An arginine on one helix, with an aspartate a turn away, gives this binding site its character. The target is a plasmid stabilization system protein from Desulfovibrionaceae, or possibly one domain of it, and the binder is an antibody Fv. Every structure and binding verdict here is computed, with no experiment behind it.

Target sequence: MQIRFSPESVEDLKCLYEFIAEHDMDAARATALNLKSAINRFADFPHIGHPLDDLVGVREFVFGRYVIRYMVKEGFVYVLRVWHGREDR

Starting design: VH: QVQLVQSGAEVKKPGASVKVSCKASGYTFTNYAINWMRQAPGQGLEWMGWIDPDTGVTKYADKFQGRVTFTLDTSISTAYMELSRLRSDDTAVYYCARLLNHGYDYFDYWGQGTLVTVSS VL: DVVMTQSPLSLPVTLGQPASISCRSSQSLLIIDLGNFLHWYLQKPGQSPQLLIYKASNRASGVPDRFSGSGSGTDFTLKISRVEAEDVGVYYCMQTLQAPITFGQGTKLEIK

The predicted pose of the binder on its target:
């Protein structure tokens, strides 16, 4: 399956990268690679996220402090949002 | 409790097709993908692919692409694997298994296996 | 495809002695913050495979503490501290980092 990103998720990733890079460029790069690796697994296993009862066809994958919201469409996975839980919880 | 129950053993001739069922119980069927594996006599395990009961999306291992079809009957929480144009080296025990999600990503429950024998 | 290589393929062991099984992958199975996508199964004679260890080092529920897993990246080890008669069967490592999901060749553990 192909992976596609919503405009919101692209902005989420950009903001996260820039926030980390202000303090540690190497950490920002490592985080970007880690997120890319985690998201790329959806192409092979689109069902590894937990389905949301209130949003048909939408799943969330939680790892560490990241939450990736995505949906499975015909022929591709659509990444909707990427959140970091710094201000939540 | 989670259970996967497969259909009974089958004997087929070369060129025929076989359809193995896998009935799930004890969980929400649409939450987890059903994976299919096979094991030839005295051999190791081989992954055939998966079907997502939520979306109906399938993935097939390249070796089986064009010969295998995964289908569902969600009204009875059942998955099916159909393998066509059988040959003697398709003789194996066929397993279904549930892939656990949430970052664990392993098979936590397996069916009991279905022996398919292909002989002339 | 990720190739999984087990050694040894045959493992005769005296009851009560330790056993060790190696699994090597053709590429790293580690995603930082997610762990290693490497799991160990035991297939007892006439049975379906059963999970022993998930994510390289975590014992599955109900698995005796004589079983332990270690390793990271490409090199993984399953250890049995004291082999019992019920441990007889074929042990498989399996990766779920990417499709196709692949298994090691199996290690047949038997009592000598």
């Amino acid at each position: 399956m192909q992976i596609r990103f919503s405009p919101e998720s692209v902005e989420d990733l950009k903001c996260l990268y820039e926030f980390i890079a202000e303090h540690d460029m190497d950490a920002a790069r490592a985080t970007a690679l880690n997120l890319k690796s985690a998201i790329n697994r959806f192409a092979d296993f689109p069902h590894i996220g937990h389905p949301l009862d209130d949003l048909v066809g939408v799943r969330e994958f939680v790892f560490g402090r990241y939450v990736i919201r995505y949906m499975v469409k015909e022929g591709f996975v659509y990444v909707l949002r990427v959140w970091h839980g710094r201000e939540d919880r | 409790q989670v259970q996967l129950v497969q259909s009974g053993a089958e004997v087929k001739k070369p060129g025929a097709s076989v359809k193995v069922s896998c009935k799930a119980s004890g969980y929400t069927f649409t939450n987890y993908a059903i994976n299919w594996m096979r094991q030839a006599p005295g051999q190791g395990l081989e992954w055939m692919g998966w079907i997502d009961p939520d979306t109906g999306v399938t993935k097939y291992a390249d070796k089986f692409q064009g010969r295998v079809t995964f289908t569902l009957d969600t009204s009875i929480s059942t998955a099916y694997m159909e393998l066509s144009r059988l040959r003697s080296d398709d003789t194996a025990v066929y397993y279904c298994a549930r892939l656990l999600n949430h970052g664990y990503d392993y098979f936590d429950y397996w069916g009991q296996g279905t022996l398919v024998t292909v002989s002339s | 495809d990720v190739v999984m290589t087990q050694s040894p393929l045959s493992l005769p062991v005296t009851l009560g002695q330790p056993a060790s099984i190696s699994c090597r992958s053709s590429q790293s199975l580690l995603i930082i913050d997610l762990g290693n996508f490497l799991h160990w199964y035991l297939q007892k004679p006439g049975q379906s495979p059963q999970l022993l260890i998930y994510k390289a080092s975590n014992r599955a529920s109900g698995v005796p503490d004589r079983f332990s897993g270690s390793g990271s990246g490409t090199d993984f080890t399953l250890k049995i501290s004291r082999v019992e008669a019920e441990d007889v069967g074929v042990y498989y490592c399996m990766q779920t980092l990417q499709a196709p999901i692949t298994f090691g060749q199996g290690t047949k553990l038997e009592i000598k």

Numbering runs sequentially along each chain. Binder residues always carry VH or VL, and unprefixed residues belong to the target.

In the starting model, that arginine, R41, forms a salt bridge with VH D105 and hydrogen-bonds to the backbone of VL T96 and VL L97. The aspartate, D44, meets VH W50 and VL A99. CDR-H3 lies along I48 and H50, while CDR-L1 reaches N34, F61 and F63. Each mutant is built on the working design, the best so far, and judged against it.

If I introduce VH D54S and VL I32T, does binding go down? Prediction: no, it goes up, and both substitutions enter the working design.

In CDR-H2, serine replaces a salt bridge to R59 with a hydrogen bond. In CDR-L1, threonine settles against N34, which isoleucine only grazed. A small polar side chain plausibly suits that amide, though either substitution could be responsible.

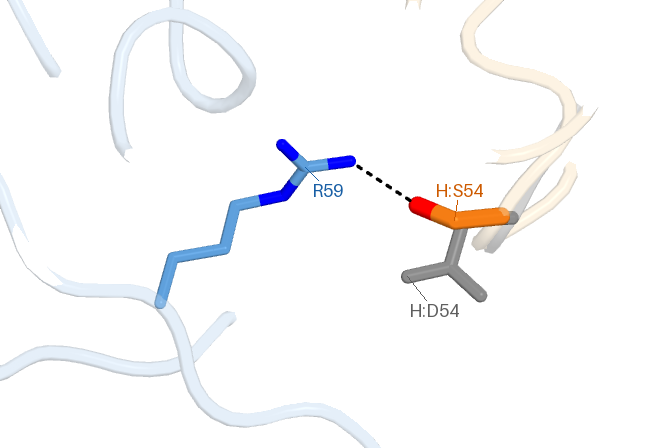
VH D54S beside R59, with the old side chain gray, the new one orange and the target blue. These views use one predicted model apiece and draw its polar contacts as dashes; only those that persist from model to model count as bonds in the text.

Is the mutant with VL D33Y and VL F37L better, worse or tied? Prediction: better, so both carry forward.

The aspartate rested against F63, and tyrosine extends that contact to G64, perhaps because a ring suits this aromatic patch better than a charge. Leucine gives up most of the phenylalanine's contact with R41. Nearby, VL T32 gains a hydrogen bond to N34, and VL I31 trades S37 for F63.

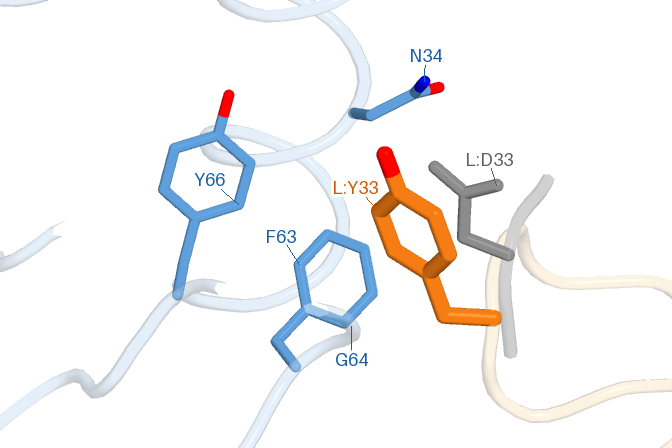
VL D33Y with N34, F63, G64 and Y66.

Would leaving VH G103Y off the panel mean missing a better binder? Prediction: no, binding declines.

This CDR-H3 glycine only brushes I48 and F61. Tyrosine lies against V62 and hydrogen-bonds to its backbone, but VL I31 loses F63. Fitting the ring in may cost more than its contacts repay.

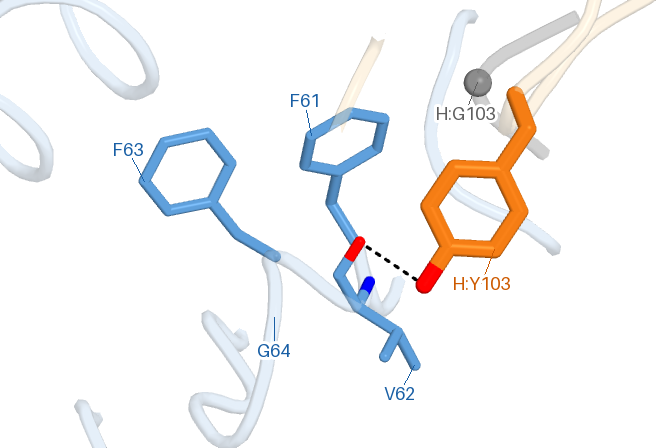
VH G103Y with F61, V62, F63 and G64.

Do VH H102V and VL I101V make the binder stickier? Prediction: no, far less sticky.

The histidine rests on H50 and shares a backbone-to-backbone hydrogen bond with I48. Valine loses both, while the other valine, in CDR-L3, still meets F45. That points toward the VH substitution without isolating it.

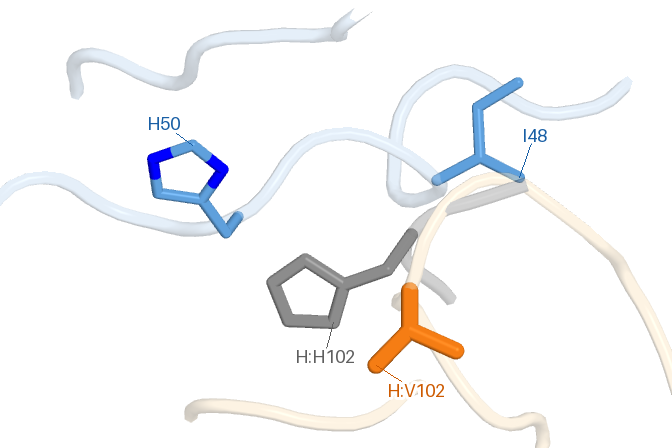
VH H102V with I48 and H50.

If I introduce VH N31I and VL I101Y, does binding go down? Prediction: yes, it drops sharply.

The CDR-H1 asparagine sat against P51, and the CDR-L3 isoleucine against F45. The mutant cannot be placed reliably on the target, so there are no new contacts to interpret. Crowding by the tyrosine is only a guess.

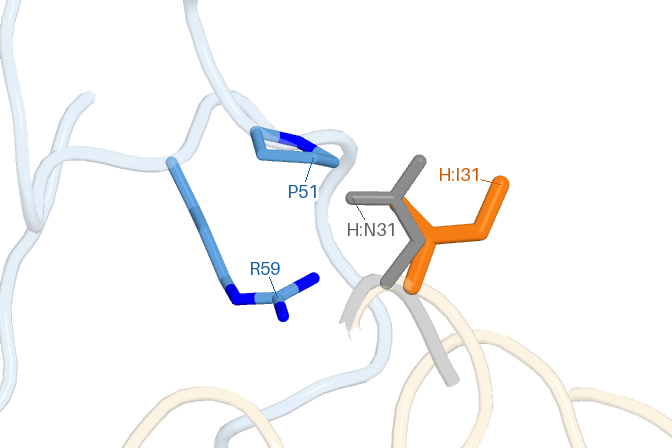
VH N31I laid onto the earlier design's pose, with P51 and R59.

Which tag fits VH N101L with VH H102T: better, worse or tie? Prediction: worse, by a wide margin.

Leucine adds H47 and P51 to the asparagine's contact with I48, and threonine preserves both the I48 backbone bond and the H50 contact. VL I31 slips off F63, but the contacts hardly explain so large a fall.

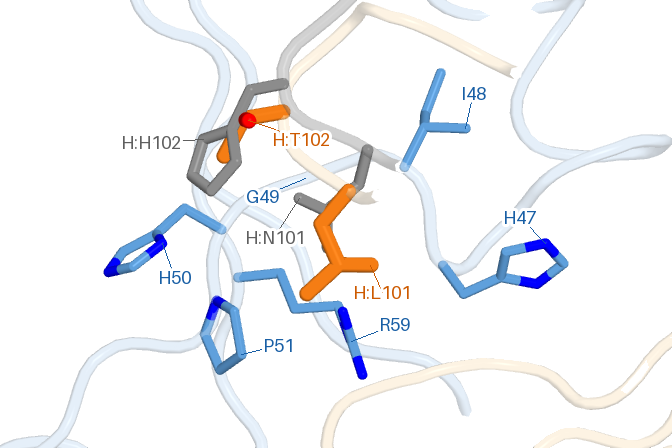
VH N101L and VH H102T with H47, I48, H50 and P51.

Would skipping VH L99V with VL L97F mean missing a better binder? Prediction: no, binding weakens.

Valine, like the CDR-H3 leucine before it, scarcely reaches H47, and phenylalanine keeps the CDR-L3 backbone bond to R41. VH K59 gains a salt bridge to D44, but VH N101 loses its contact with I48 and VH H102 its bond there, which may matter more.

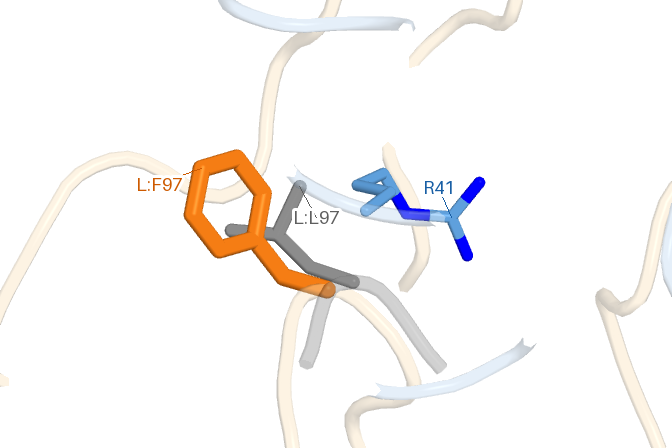
VL L97F beside R41.

Do VH K59I and VL L97M make the binder stickier? Prediction: no, much less sticky.

In CDR-H2, isoleucine presses on D44, which lysine only skimmed. Methionine retains the backbone bond to R41. Swapping a positive charge for a hydrocarbon beside an aspartate could be costly, though the pair leaves the cause open.

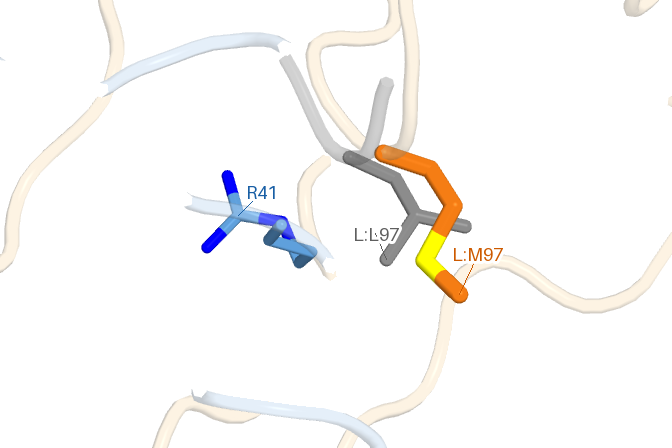
VL L97M beside R41.

If I introduce VH W50R and VH D105E, does binding go down? Prediction: yes, steeply.

The CDR-H2 tryptophan spans D44, F45, P46 and H47 and hydrogen-bonds to the D44 backbone. Arginine merely lies against D44. Glutamate keeps the R41 salt bridge and adds F45 and I48, so losing the broad indole ring is the likelier cause.

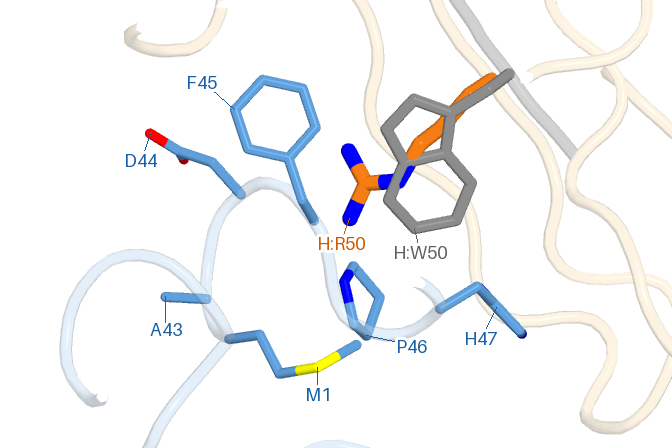
VH W50R with M1 and the stretch from A43 to H47.

Is VH G103I with VL Y33M better, worse or tied? Prediction: far worse.

Isoleucine adds bulk to CDR-H3 yet only grazes V62. Methionine keeps F63 but exchanges G64 for Y66. The cost could lie in a stiffer loop, the missing aromatic ring or both.

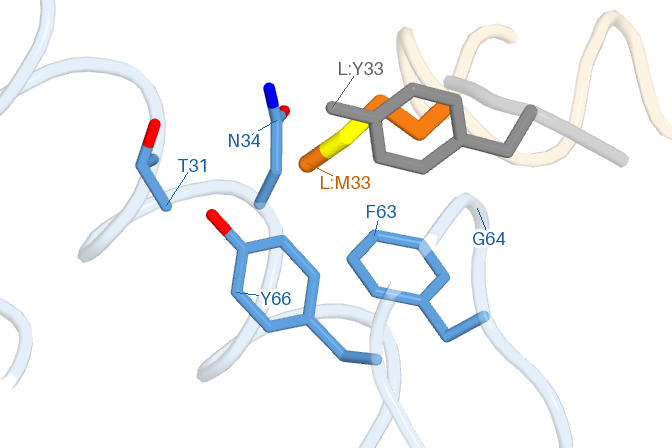
VL Y33M with T31, N34, F63, G64 and Y66.

Would omitting VH S54D with VL A99Y mean missing a better binder? Prediction: no, binding falls a long way.

The restored aspartate does not recover its R59 salt bridge. Tyrosine covers D44 and F45 and bonds to the D44 backbone, while VH W50 loses its own bond there and VH H102 loses its bond to I48. The large ring may be displacing its neighbours.

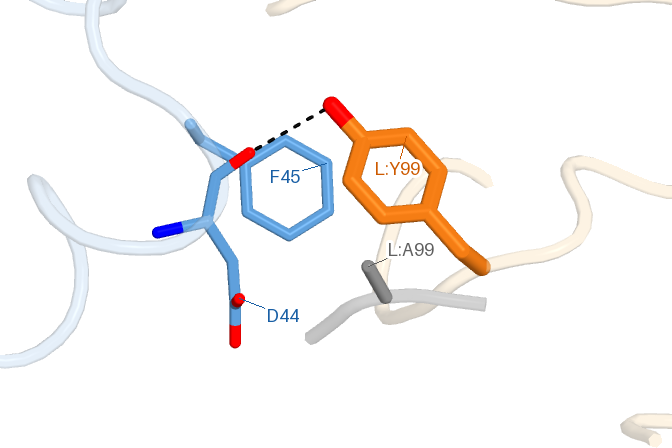
VL A99Y with D44 and F45.

Do VH W50N and VL I101A make the binder stickier? Prediction: no, far less so.

Both substitutions shrink side chains that meet F45, and the model finds no dependable bound arrangement. Presumably too little nonpolar surface remains to cradle that target loop.

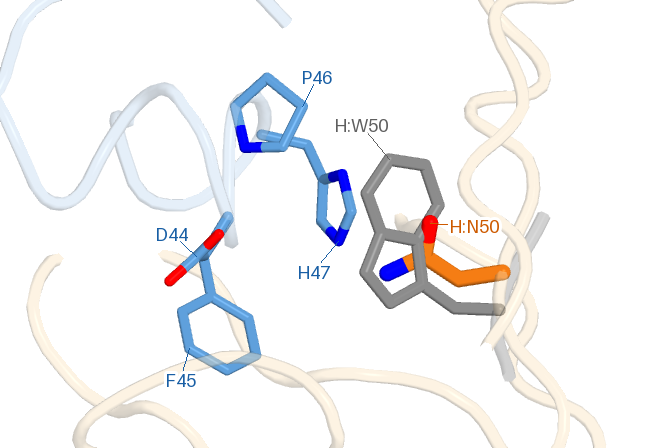
VH W50N with D44, F45, P46 and H47.

If I introduce VH G103Q, does binding go down? Prediction: no, it holds about steady, and the working design keeps its glycine.

Glutamine hydrogen-bonds to the V62 backbone, as tyrosine did. A flexible polar side chain seems easier to accommodate than the ring, but the added bond brings no clear benefit.

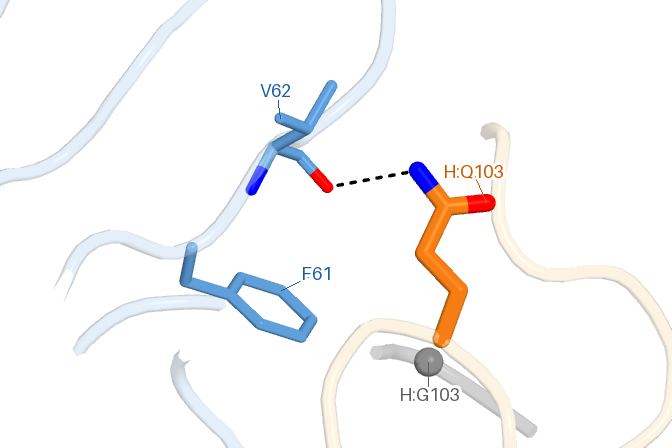
VH G103Q with F61 and V62.

Which tag fits VL L37G with VL Q98D: better, worse or tie? Prediction: much worse.

Glycine gives up the leucine's faint touch on R41, and aspartate puts a negative charge where glutamine skirted D44. The bonds from VH W50 to D44 and VH H102 to I48 both disappear. Charge repulsion or a loosened CDR-L1 might shift the fit.

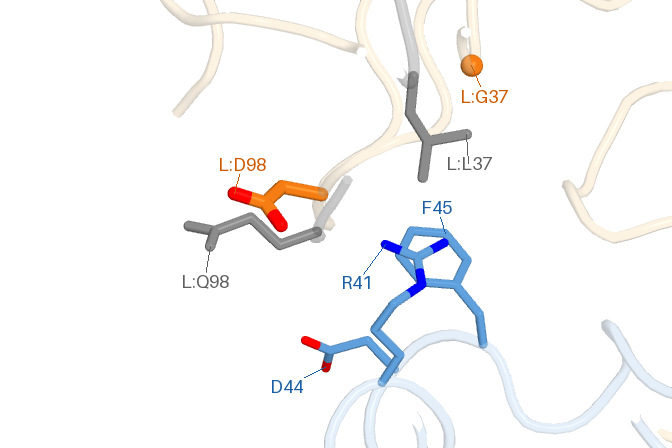
VL Q98D and VL L37G with R41, D44 and F45.

Would leaving out VH H102G mean missing a better binder? Prediction: yes, it binds better, and it joins the working design.

Glycine sheds the histidine's contact with H50 but keeps the backbone bond to I48, which suggests that the main chain does the work here. Glycine may let the loop settle more comfortably than the β-branched valine and threonine, although both of those came with a second substitution.

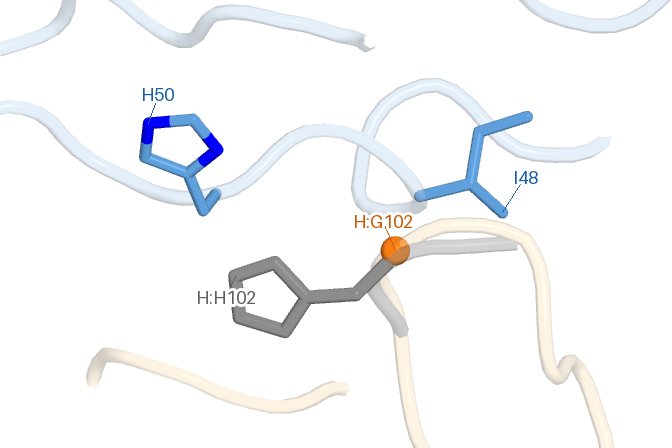
VH H102G with I48 and H50.

Do VH G103M and VL T32M make the binder stickier? Prediction: no, much less sticky.

The VH methionine finds no lasting partner on the target. The VL methionine still touches N34 but lacks the threonine's hydroxyl, and the hydrogen bond goes. VH W50 also loses F45, so several things may contribute.

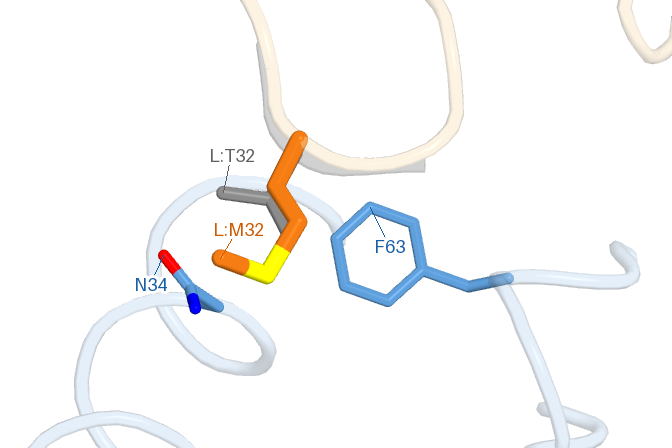
VL T32M with N34 and F63.

If I introduce VL L34D and VL L37F, does binding go down? Prediction: yes, it drops heavily.

Aspartate takes the leucine's place against F61 and F63, where a charge is probably expensive to bury. The returning phenylalanine regains its contact with R41, while VL T32 loses its bond to N34.

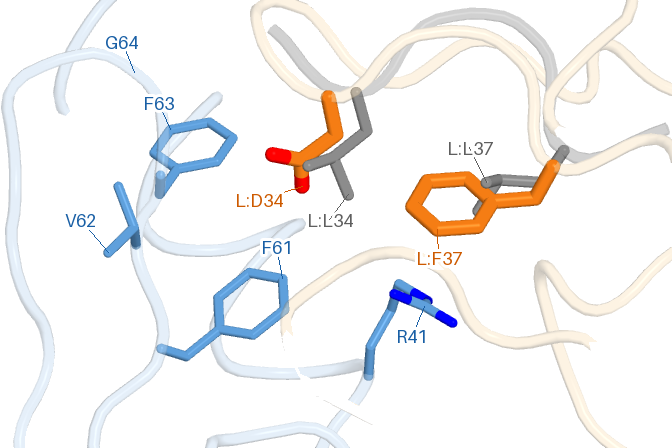
VL L34D and VL L37F with R41 and the stretch from F61 to G64.

Is VL T32Y with VL A99T better, worse or tied? Prediction: worse.

Tyrosine stays against N34 without the hydrogen bond. The new threonine still contacts D44 and F45 and bonds to D44, but VH W50 loses F45. Either the missing N34 bond or crowding near the tryptophan could account for the decline.

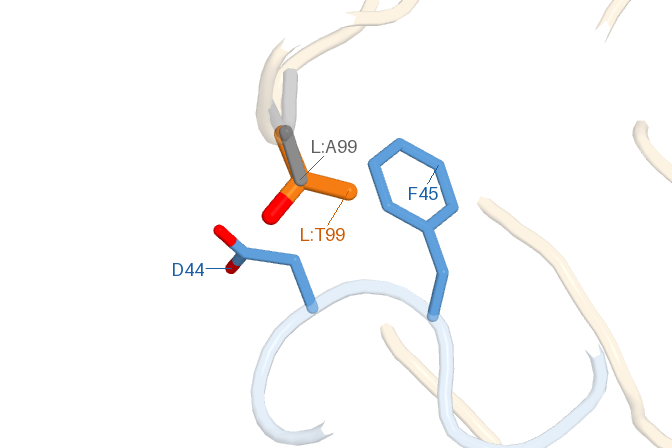
VL A99T with D44 and F45.

The best design overall carries VH D54S, VH H102G, VL I32T, VL D33Y and VL F37L. It is predicted to bind far better than the start, and its interface is modelled with confidence.

Final design: VH: QVQLVQSGAEVKKPGASVKVSCKASGYTFTNYAINWMRQAPGQGLEWMGWIDPSTGVTKYADKFQGRVTFTLDTSISTAYMELSRLRSDDTAVYYCARLLNGGYDYFDYWGQGTLVTVSS VL: DVVMTQSPLSLPVTLGQPASISCRSSQSLLITYLGNLLHWYLQKPGQSPQLLIYKASNRASGVPDRFSGSGSGTDFTLKISRVEAEDVGVYYCMQTLQAPITFGQGTKLEIK

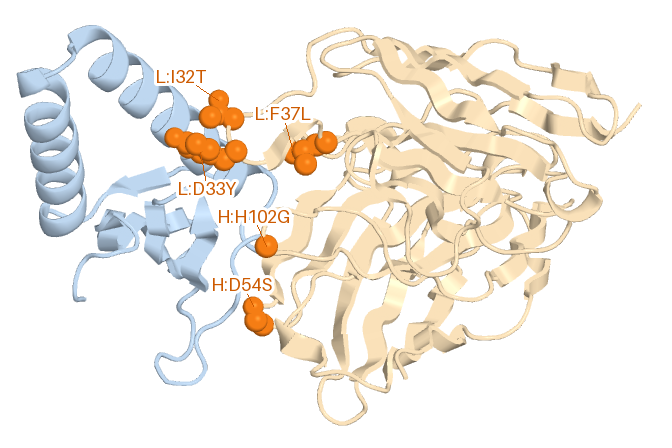
The final complex, with the target pale blue, the binder pale orange and the side chains that differ from the start as orange spheres.

So what does this target want? The predictions favor a broad aromatic, VH W50, across the stretch from D44 to H47, with a small VL A99 and an aliphatic VL I101 beside F45. R41 takes a salt bridge from VH D105 and backbone bonds from VL T96 and VL L97. I48 pairs with the backbone at VH position 102, where glycine fares best of the residues tried. In CDR-L1, the favored combination is a small hydrogen-bonding VL T32 at N34, an aromatic VL Y33 over F63 and G64, and a nonpolar VL L34 against F61 and F63.

The predictions disfavor tyrosine at VH position 103, where glycine is enough. More tentatively, since these substitutions came in pairs, they argue against replacing VH W50 or VL I101, enlarging VL T32 or VL A99, putting a β-branched residue at VH position 102, or setting a charge against F61 and F63. Extra contacts often bring no predicted gain here, especially when the backbone bonds to D44 or I48 are lost along the way.